# A nanobody against a DUF2218 protein, substitution by substitution

The starting design was a nanobody that sat against a mostly helical face of its target, a DUF2218 domain-containing protein from Gammaproteobacteria. All structures and binding outcomes here are predictions, with no experimental measurements behind them.

Target sequence: MMRFQGQADTASAALYMNKLCKHFAHKVAVKVDQQQAQADFPFGHCTMLATHQQLQFDCTAADLKAAIQLRFVLDDHLQRFARREALRIEWDAQALPPLSAAEPTEEPSA

Starting nanobody: EVQLVESGGGLVQPGGSLTLSCAASGFRLRMGVMAWYRQAPGKKRELVAGITSGHSTLYMDSVKGRFTISRDNAKNSVYLQMNSLRAEDTAVYYCARLEFRSFDEPAYIHWGQGTLVTVSS

Structure prediction before any mutation:
């Protein structure tokens, strides 16, 4: 099981989250709840959170191939919907703290 | 039209290093998702490392910190730097291009010919 996180800086995060979810819902299970959404792909799971300044992604995949595929799917589709902003997901080499982490650990970027 | 040709395999002692190269034609690497796979005798072919068109890299746990995947778009080539080699790294290594046609289907994989890496004392 591989977990990875990313973010895209935009004031239109909720708009893009809703566009992504509407598109993915044609073929995969999607749940949208206010500023949060979940999508269940055959190769992984993606949770999205729309803030005022960012669209955040928290993803899991069964293995390395699935992780690469999920990253590509999200990158490709966000670029299609956000073409005018040239919006890109910054996939963090260091994991963000999980939403349910007991205590966050302060670790410097290397 | 897509062709992937690996080179750089050979015999190396444990703790040694090798650099594998993959020359690509029929597409531009800038636009592709590239990976290295390996297959040890009697084992399933497994993904070792991947690099996206955005230069993001991912590795299997057992090679993390020892192997580095990189790309040179000007030479249309992908590399795998392998350091601190171990006997269990012995395998045929394959360069691969992953083509994702739909978000609900498996990727199509274009394979190279393979290059043998043997780690033995």
């Amino acid at each position: 099981m591989m977990r990875f996180q990313g973010q895209a800086d935009t004031a239109s995060a909720a708009l893009y989250m809703n566009k992504l979810c509407k598109h993915f819902a044609h073929k995969v299970a999607v749940k949208v709840d206010q500023q949060q959404a979940q999508a269940d792909f055959p190769f992984g799971h993606c949770t999205m959170l729309a803030t005022h300044q960012q669209l955040q992604f928290d993803c899991t995949a069964a293995d390395l191939k699935a992780a690469i595929q999920l990253r590509f799917v999200l990158d490709d589709h966000l670029q299609r919907f956000a073409r005018r902003e040239a919006l890109r997901i910054e996939w963090d080499a260091q994991a963000l703290p999980p939403l349910s982490a007991a205590e966050p650990t302060e670790e410097p970027s290397a | 039209e897509v062709q992937l040709v690996e080179s750089g395999g050979g015999l190396v002692q444990p703790g040694g290093s090798l650099t594998l190269s993959c020359a690509a034609s029929g597409f531009r690497l800038r636009m592709g998702v590239m990976a290295w796979y390996r297959q040890a005798p009697g084992k399933k072919r497994e993904l070792v490392a991947g690099i996206t068109s955005g230069h993001s890299t991912l590795y299997m746990d057992s090679v993390k910190g020892r192997f580095t995947i990189s790309r040179d778009n000007a030479k249309n080539s992908v590399y795998l730097q392998m350091n601190s080699l171990r006997a269990e790294d012995t395998a045929v290594y394959y360069c691969a291009r992953l083509e994702f046609r739909s978000f609900d289907e498996p990727a199509y994989i274009h394979w190279g010919q393979g290059t043998l890496v043997t780690v033995s004392s």

Numbering is sequential along each chain and follows no antibody scheme. The nanobody's framework L47 and CDR2 L58 lay against the helix bearing target L64 and I68. Further along, CDR2 S56 hydrogen-bonded to target R71, while CDR1 V33 and CDR3 F100 met target F72. CDR3 also reached across to target H23, F24 and K27.

Each mutant was built from and compared with the template, meaning the best design so far.

## S56D and F100P

The first mutant replaced S56, the hydrogen-bond partner of target R71, and F100, which rested on target Q69 and F72. Computed binding went down, and no reliable pose emerged. Proline may have cost aromatic packing or distorted CDR3, but its effect could not be separated from the aspartate's.

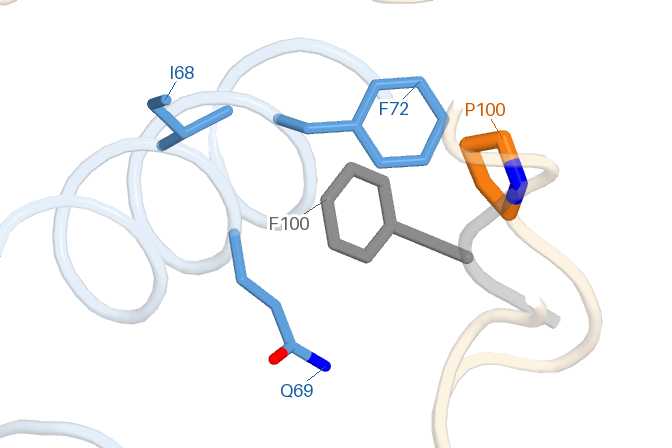
F100P overlaid on the template's pose near target I68, Q69 and F72, with the old side chain gray, the new one orange and target residues blue. The close-ups each come from a single predicted structure, whose polar contacts are dashed; the text goes by what most predictions agree on, which may be fewer bonds.

## Y59T and D104T

Threonine replaced both Y59, which grazed target L64, and D104, which lay against target K27. The calculation disfavored the pair and could not place the nanobody with confidence. Losing a negative charge beside the lysine was one plausible cost.

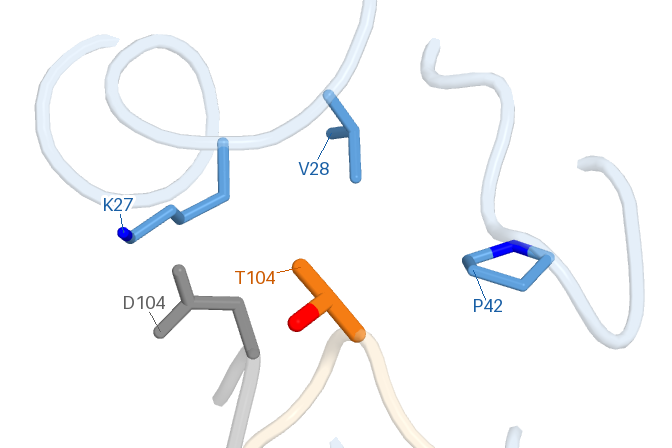
D104T beside target K27, V28 and P42.

## E105L

E105, whose backbone hydrogen-bonded to target Q69, became leucine. Computed binding was essentially unchanged, and the template was retained. L105 made the same bond, which suggested that the main chain mattered more here than the side chain.

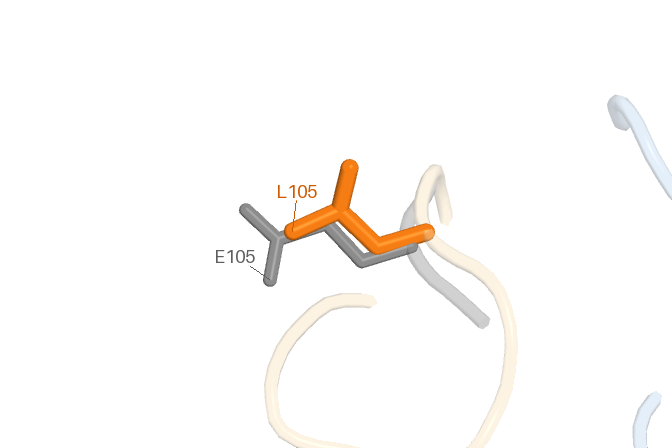
E105L, with no target residue near enough to be drawn.

## F103Q and I109D

Glutamine replaced F103, which nestled among target H23, F24, K27, V28, F41 and V73, and aspartate replaced I109, which brushed target K65. Computed binding fell, leaving the pose uncertain. A polar amide was probably a poor match for that largely aromatic and aliphatic pocket, though I109D may have contributed.

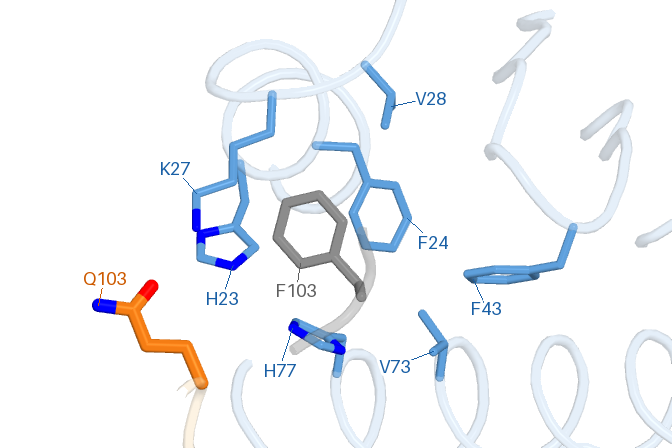
F103Q overlaid on the template's pose among target H23, F24, K27, V28 and V73.

## Y59M and F103E

Here Y59, at the edge of target L64, became methionine, and F103 in the pocket became glutamate. The mutant was disfavored by the calculation and had no dependable pose. Burying a carboxylate among nonpolar groups is costly, which made F103E the likelier cause without isolating it.

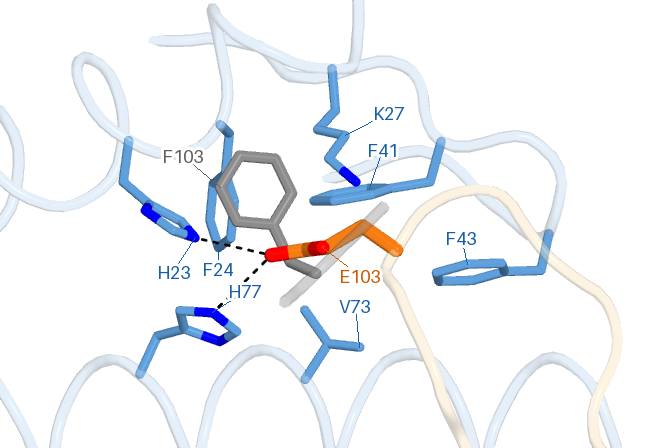
F103E among target H23, F24, K27, F41 and V73.

## F100Y and F103S

F100, against target Q69 and F72, gained a hydroxyl, while the pocket residue F103 shrank to serine. Computed binding dropped, and the model settled on no clear arrangement. Serine would presumably have left the pocket mostly empty; the tyrosine's share could not be read from this pair.

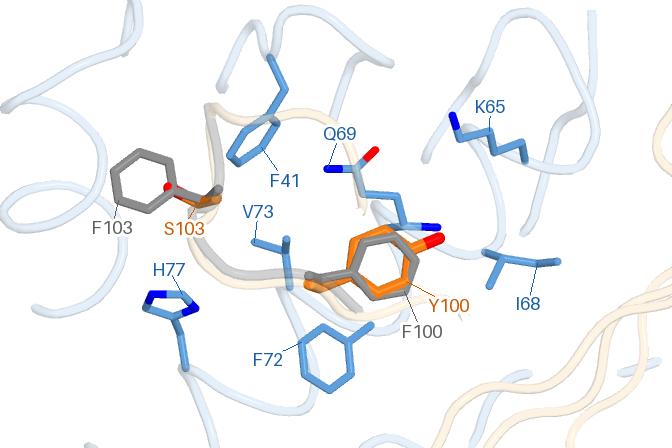
F103S and F100Y overlaid on the template's pose near target F41, Q69, F72 and V73.

## F100T and D104P

Threonine took the place of F100 on target Q69 and F72, and proline that of D104 beside target K27. The calculation disfavored this mutant, and its contacts could not be assigned reliably. The missing ring, the missing charge or a stiffer loop could each have been responsible.

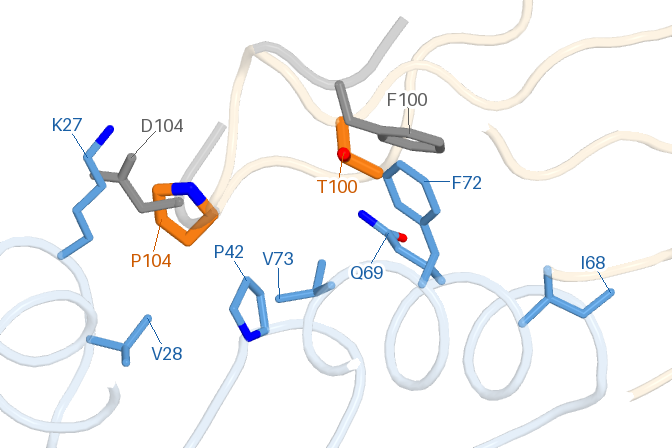
D104P and F100T near target K27, P42, Q69 and F72.

## S56Q and P106L

S56, bonded to target R71, was lengthened to glutamine, and P106, which skimmed target Q69, became leucine. Computed binding went down, with no trustworthy pose. Perhaps the arginine contact needed a small partner, or the proline had helped shape CDR3.

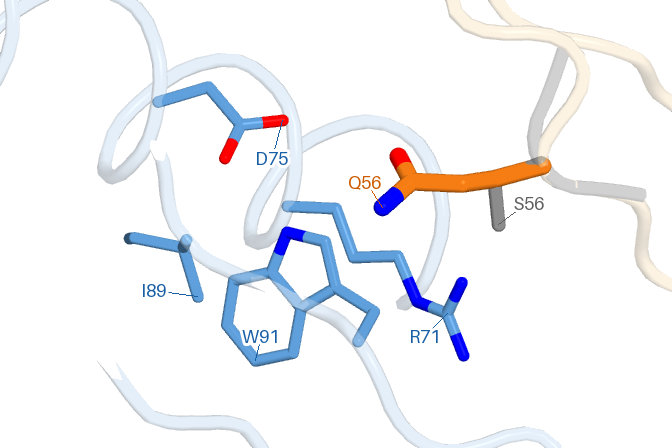
S56Q overlaid on the template's pose near target R71, D75, I89 and W91.

## F103L and E105N

Leucine replaced F103 in the pocket, and asparagine replaced E105, the backbone partner of target Q69. The pair was disfavored by the calculation, and its placement was unresolved. This hinted that hydrophobicity alone could not stand in for the ring, although E105N confounded the comparison.

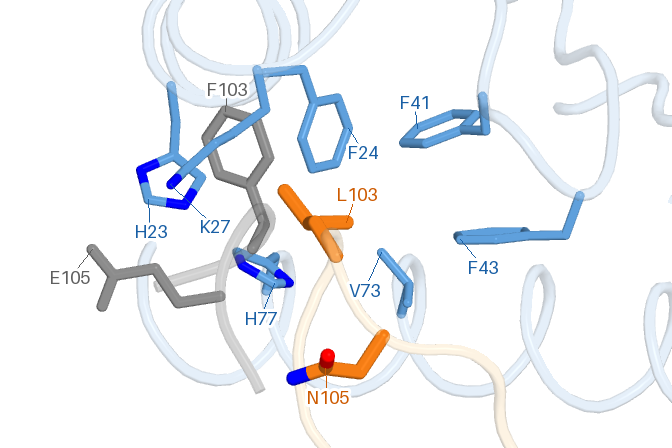
F103L and E105N, with target H23, F24, K27, F41 and V73.

## F100S and P106Y

This mutant removed the ring of F100 from target Q69 and F72 and added one at P106, a marginal neighbor of target Q69. Computed binding declined, so the starting design remained the template. No convincing pose was found, and the new ring apparently did not compensate for the lost one.

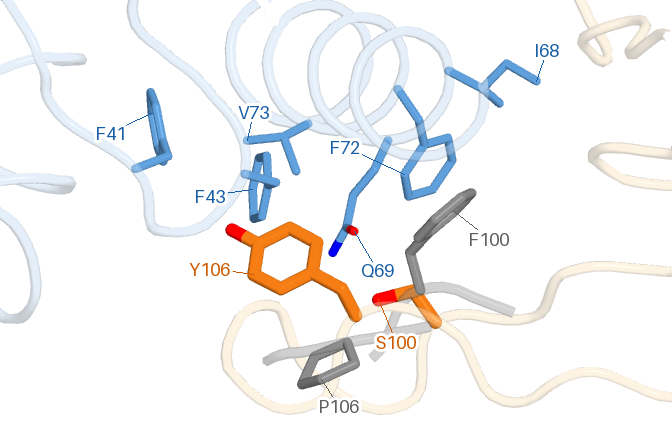
P106Y and F100S overlaid on the template's pose near target F41, I68, Q69 and F72.

## S53P

In CDR2, S53 had no consistent contact with the target and was changed to proline. Computed binding went up, and this mutant became the template. P53 now lay against target F72. Proline's nonpolar ring stacks well on aromatic faces, and its restricted backbone may also have steadied the loop.

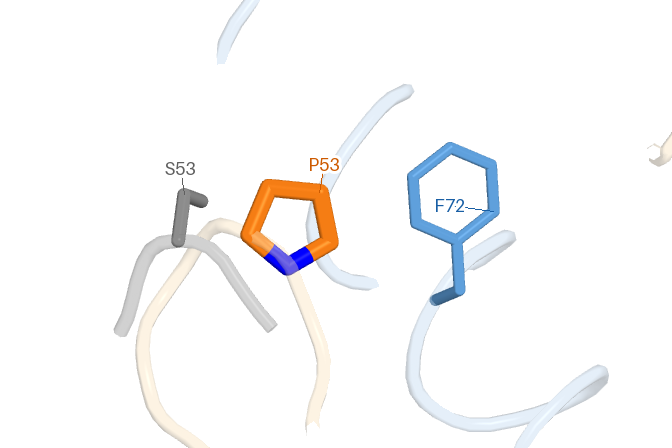
S53P beside target F72.

## T52L and E105D

Leucine replaced T52, which only grazed target I68, F72 and D75, while E105, backbone-bonded to target Q69, was shortened to aspartate. The calculation strongly favored the mutant, and both substitutions joined the template.

L52 pressed against target R71 and F72, and D105 kept the backbone bond, although nanobody S102 lost a hydrogen bond to target K27. Fuller nonpolar packing around target F72 was a plausible explanation, but neither substitution was tested alone.

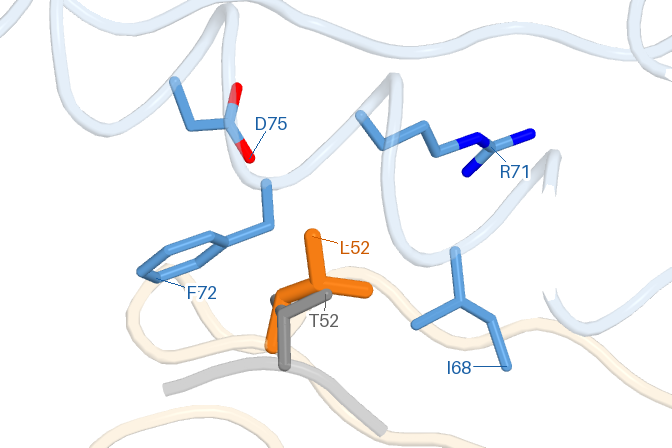
T52L beside target I68, R71, F72 and D75.

## L58F and S102Y

Aromatic residues replaced L58, which spanned target L64, A67, I68 and R71, and S102, now only loosely touching target K27 and Q69. Computed binding fell sharply. F58 kept only target L64 and I68, and Y102 merely brushed target Q69. The rigid phenyl ring probably fitted the helix less well than leucine had, and the lost approach to target K27 may have added to the cost.

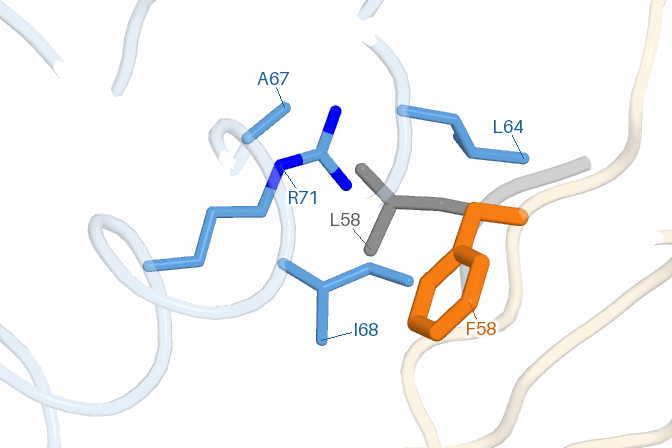
L58F against target L64, A67, I68 and R71.

## G54S and S102D

G54, in glancing contact with target R88, became serine, and S102, near target K27 and Q69, became aspartate. This pair was favored by the calculation and carried into the template. S54 hydrogen-bonded to target D75, and D102 formed a salt bridge with target K27. Each offered a short polar partner to a charged target residue, so either or both could have helped.

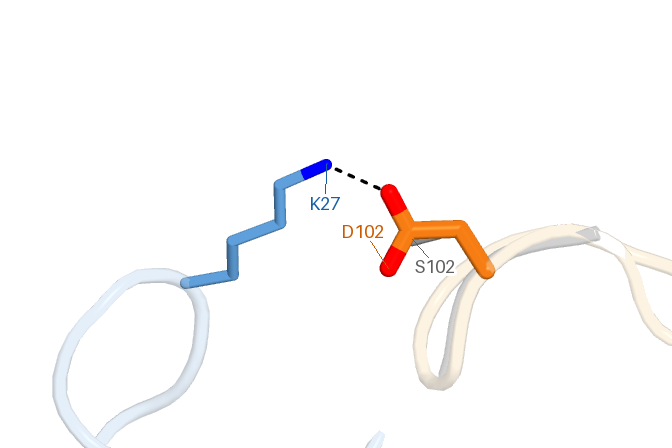
S102D beside target K27.

## F103P

F103, whose pocket by now also included target H77, was changed to proline on its own. Computed binding went down steeply. P103 reached only target F24 and F41. This single substitution tied the loss to position 103, most likely because proline was too small to fill the pocket, though it may also have strained the loop.

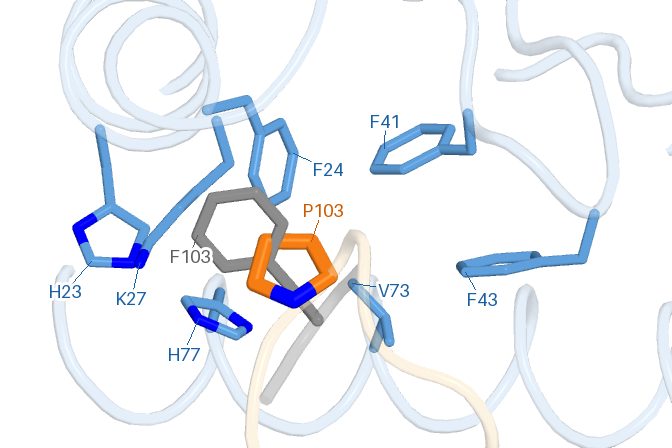
F103P among target H23, F24, K27, F41, V73 and H77.

## F100Y and F103P

The same pocket substitution was combined with tyrosine at F100, which in this template covered target I68, Q69 and F72. The calculation disfavored the pair, though less severely than F103P alone. Y100 retained target Q69 and F72, while P103 touched target F24, F41, V73 and H77 and made a backbone hydrogen bond to target Q69. The loop may have reseated enough to recover part of the loss.

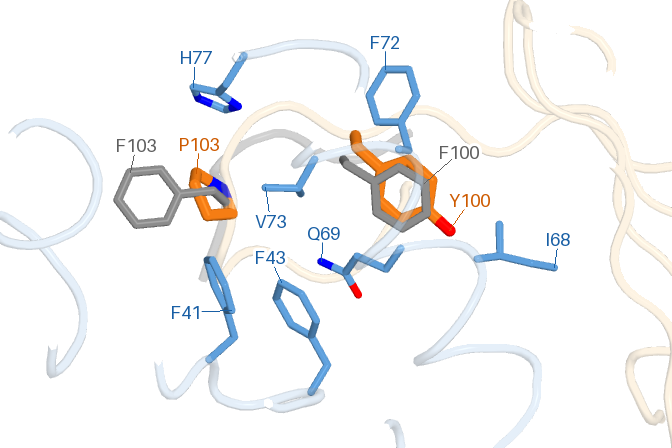
F103P and F100Y near target F41, Q69, F72, V73 and H77.

## F100Y

Tyrosine alone then replaced F100 on target I68, Q69 and F72. Computed binding stayed about level, and the template kept phenylalanine. Y100 gave up target I68 but held the others, and the backbone of nanobody F103 gained a hydrogen bond to target Q69. Either ring seemed acceptable, which pointed to serine as the main liability in the earlier F100Y and F103S mutant.

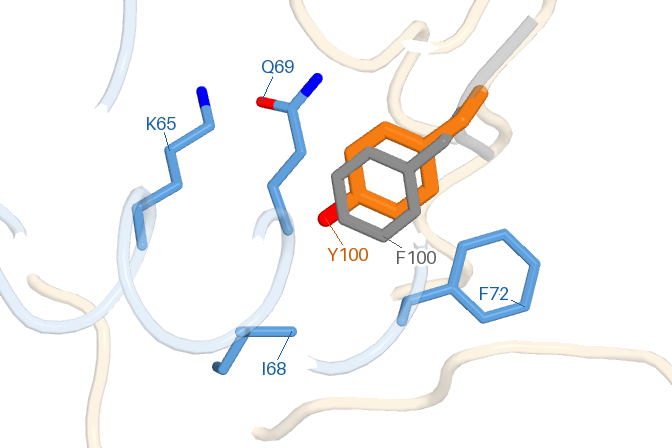
F100Y beside target K65, I68, Q69 and F72.

## L98S and F103N

Serine replaced L98, which lightly touched target K65 and I68, and asparagine replaced F103 in the pocket. The mutant was heavily disfavored by the calculation and could not be positioned reliably. That fitted a need for a large nonpolar ring at 103, although L98 may also have supported CDR3.

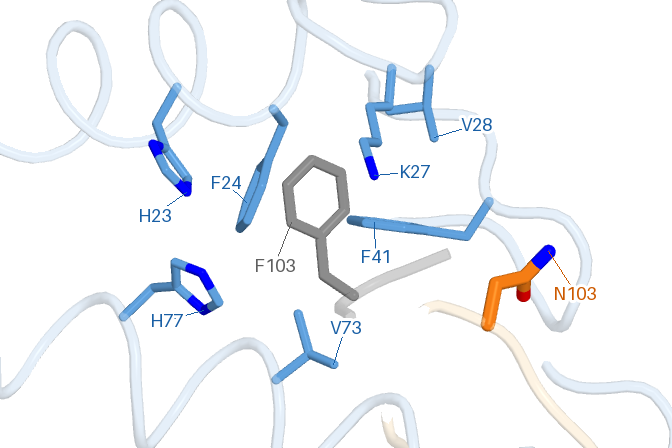
F103N overlaid on the template's pose among target H23, F24, F41, V73 and H77.

## L52P and D104N

L52, against target R71 and F72, became proline. D104, which by now formed a salt bridge with target K27 and leaned on target P42, became asparagine. Computed binding dropped a long way, and the template stood. P52 scarcely reached target F72, and N104 only skimmed target K27, V28 and P42. Lost packing and lost charge pairing were both plausible causes.

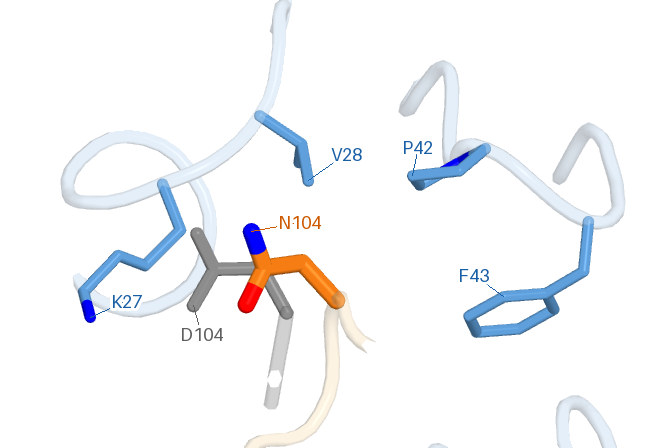
D104N beside target K27, V28, P42 and F43.

## The final design and what the target wants

The best design carried T52L, S53P, G54S, S102D and E105D, and the calculation favored it over the start by a wide margin.

Final nanobody: EVQLVESGGGLVQPGGSLTLSCAASGFRLRMGVMAWYRQAPGKKRELVAGILPSHSTLYMDSVKGRFTISRDNAKNSVYLQMNSLRAEDTAVYYCARLEFRDFDDPAYIHWGQGTLVTVSS

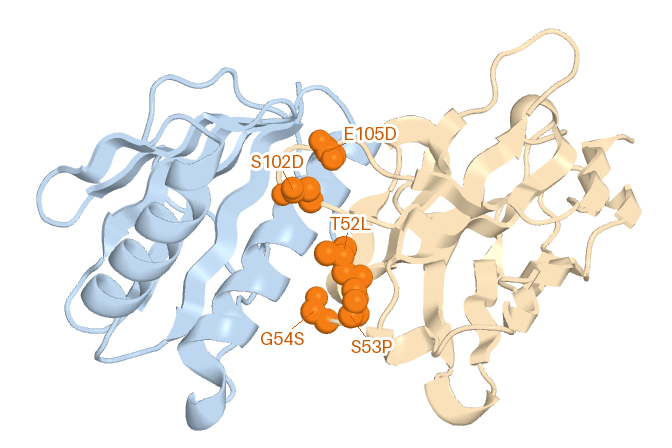
The final complex, with the target pale blue, the nanobody pale orange and the side chains that differ from the start as orange spheres.

The predictions favored a binder that filled the pocket around target F24, F41 and V73 with phenylalanine at position 103. They also favored a nonpolar collar around target F72, made of nanobody V33, L52, P53 and an aromatic residue at 100. Nanobody L47 and L58 extended that packing along the helix to target L64 and I68, although V33 and L47 were never varied.

Around this core, the preferred partners were short and polar: aspartates at 102 and 104 for target K27, and serines at 54 and 56 for target D75 and R71, respectively. Position 105 bonded to target Q69 through its backbone and did so as glutamate, leucine or aspartate.

The substitution most clearly worth avoiding was any of those tried at F103, since every such mutant had lower computed binding. The predictions also argued against removing the aromatic ring at 100 or the charge at 104, enlarging L58, replacing S56 or putting proline at 52, though that evidence came only from paired substitutions.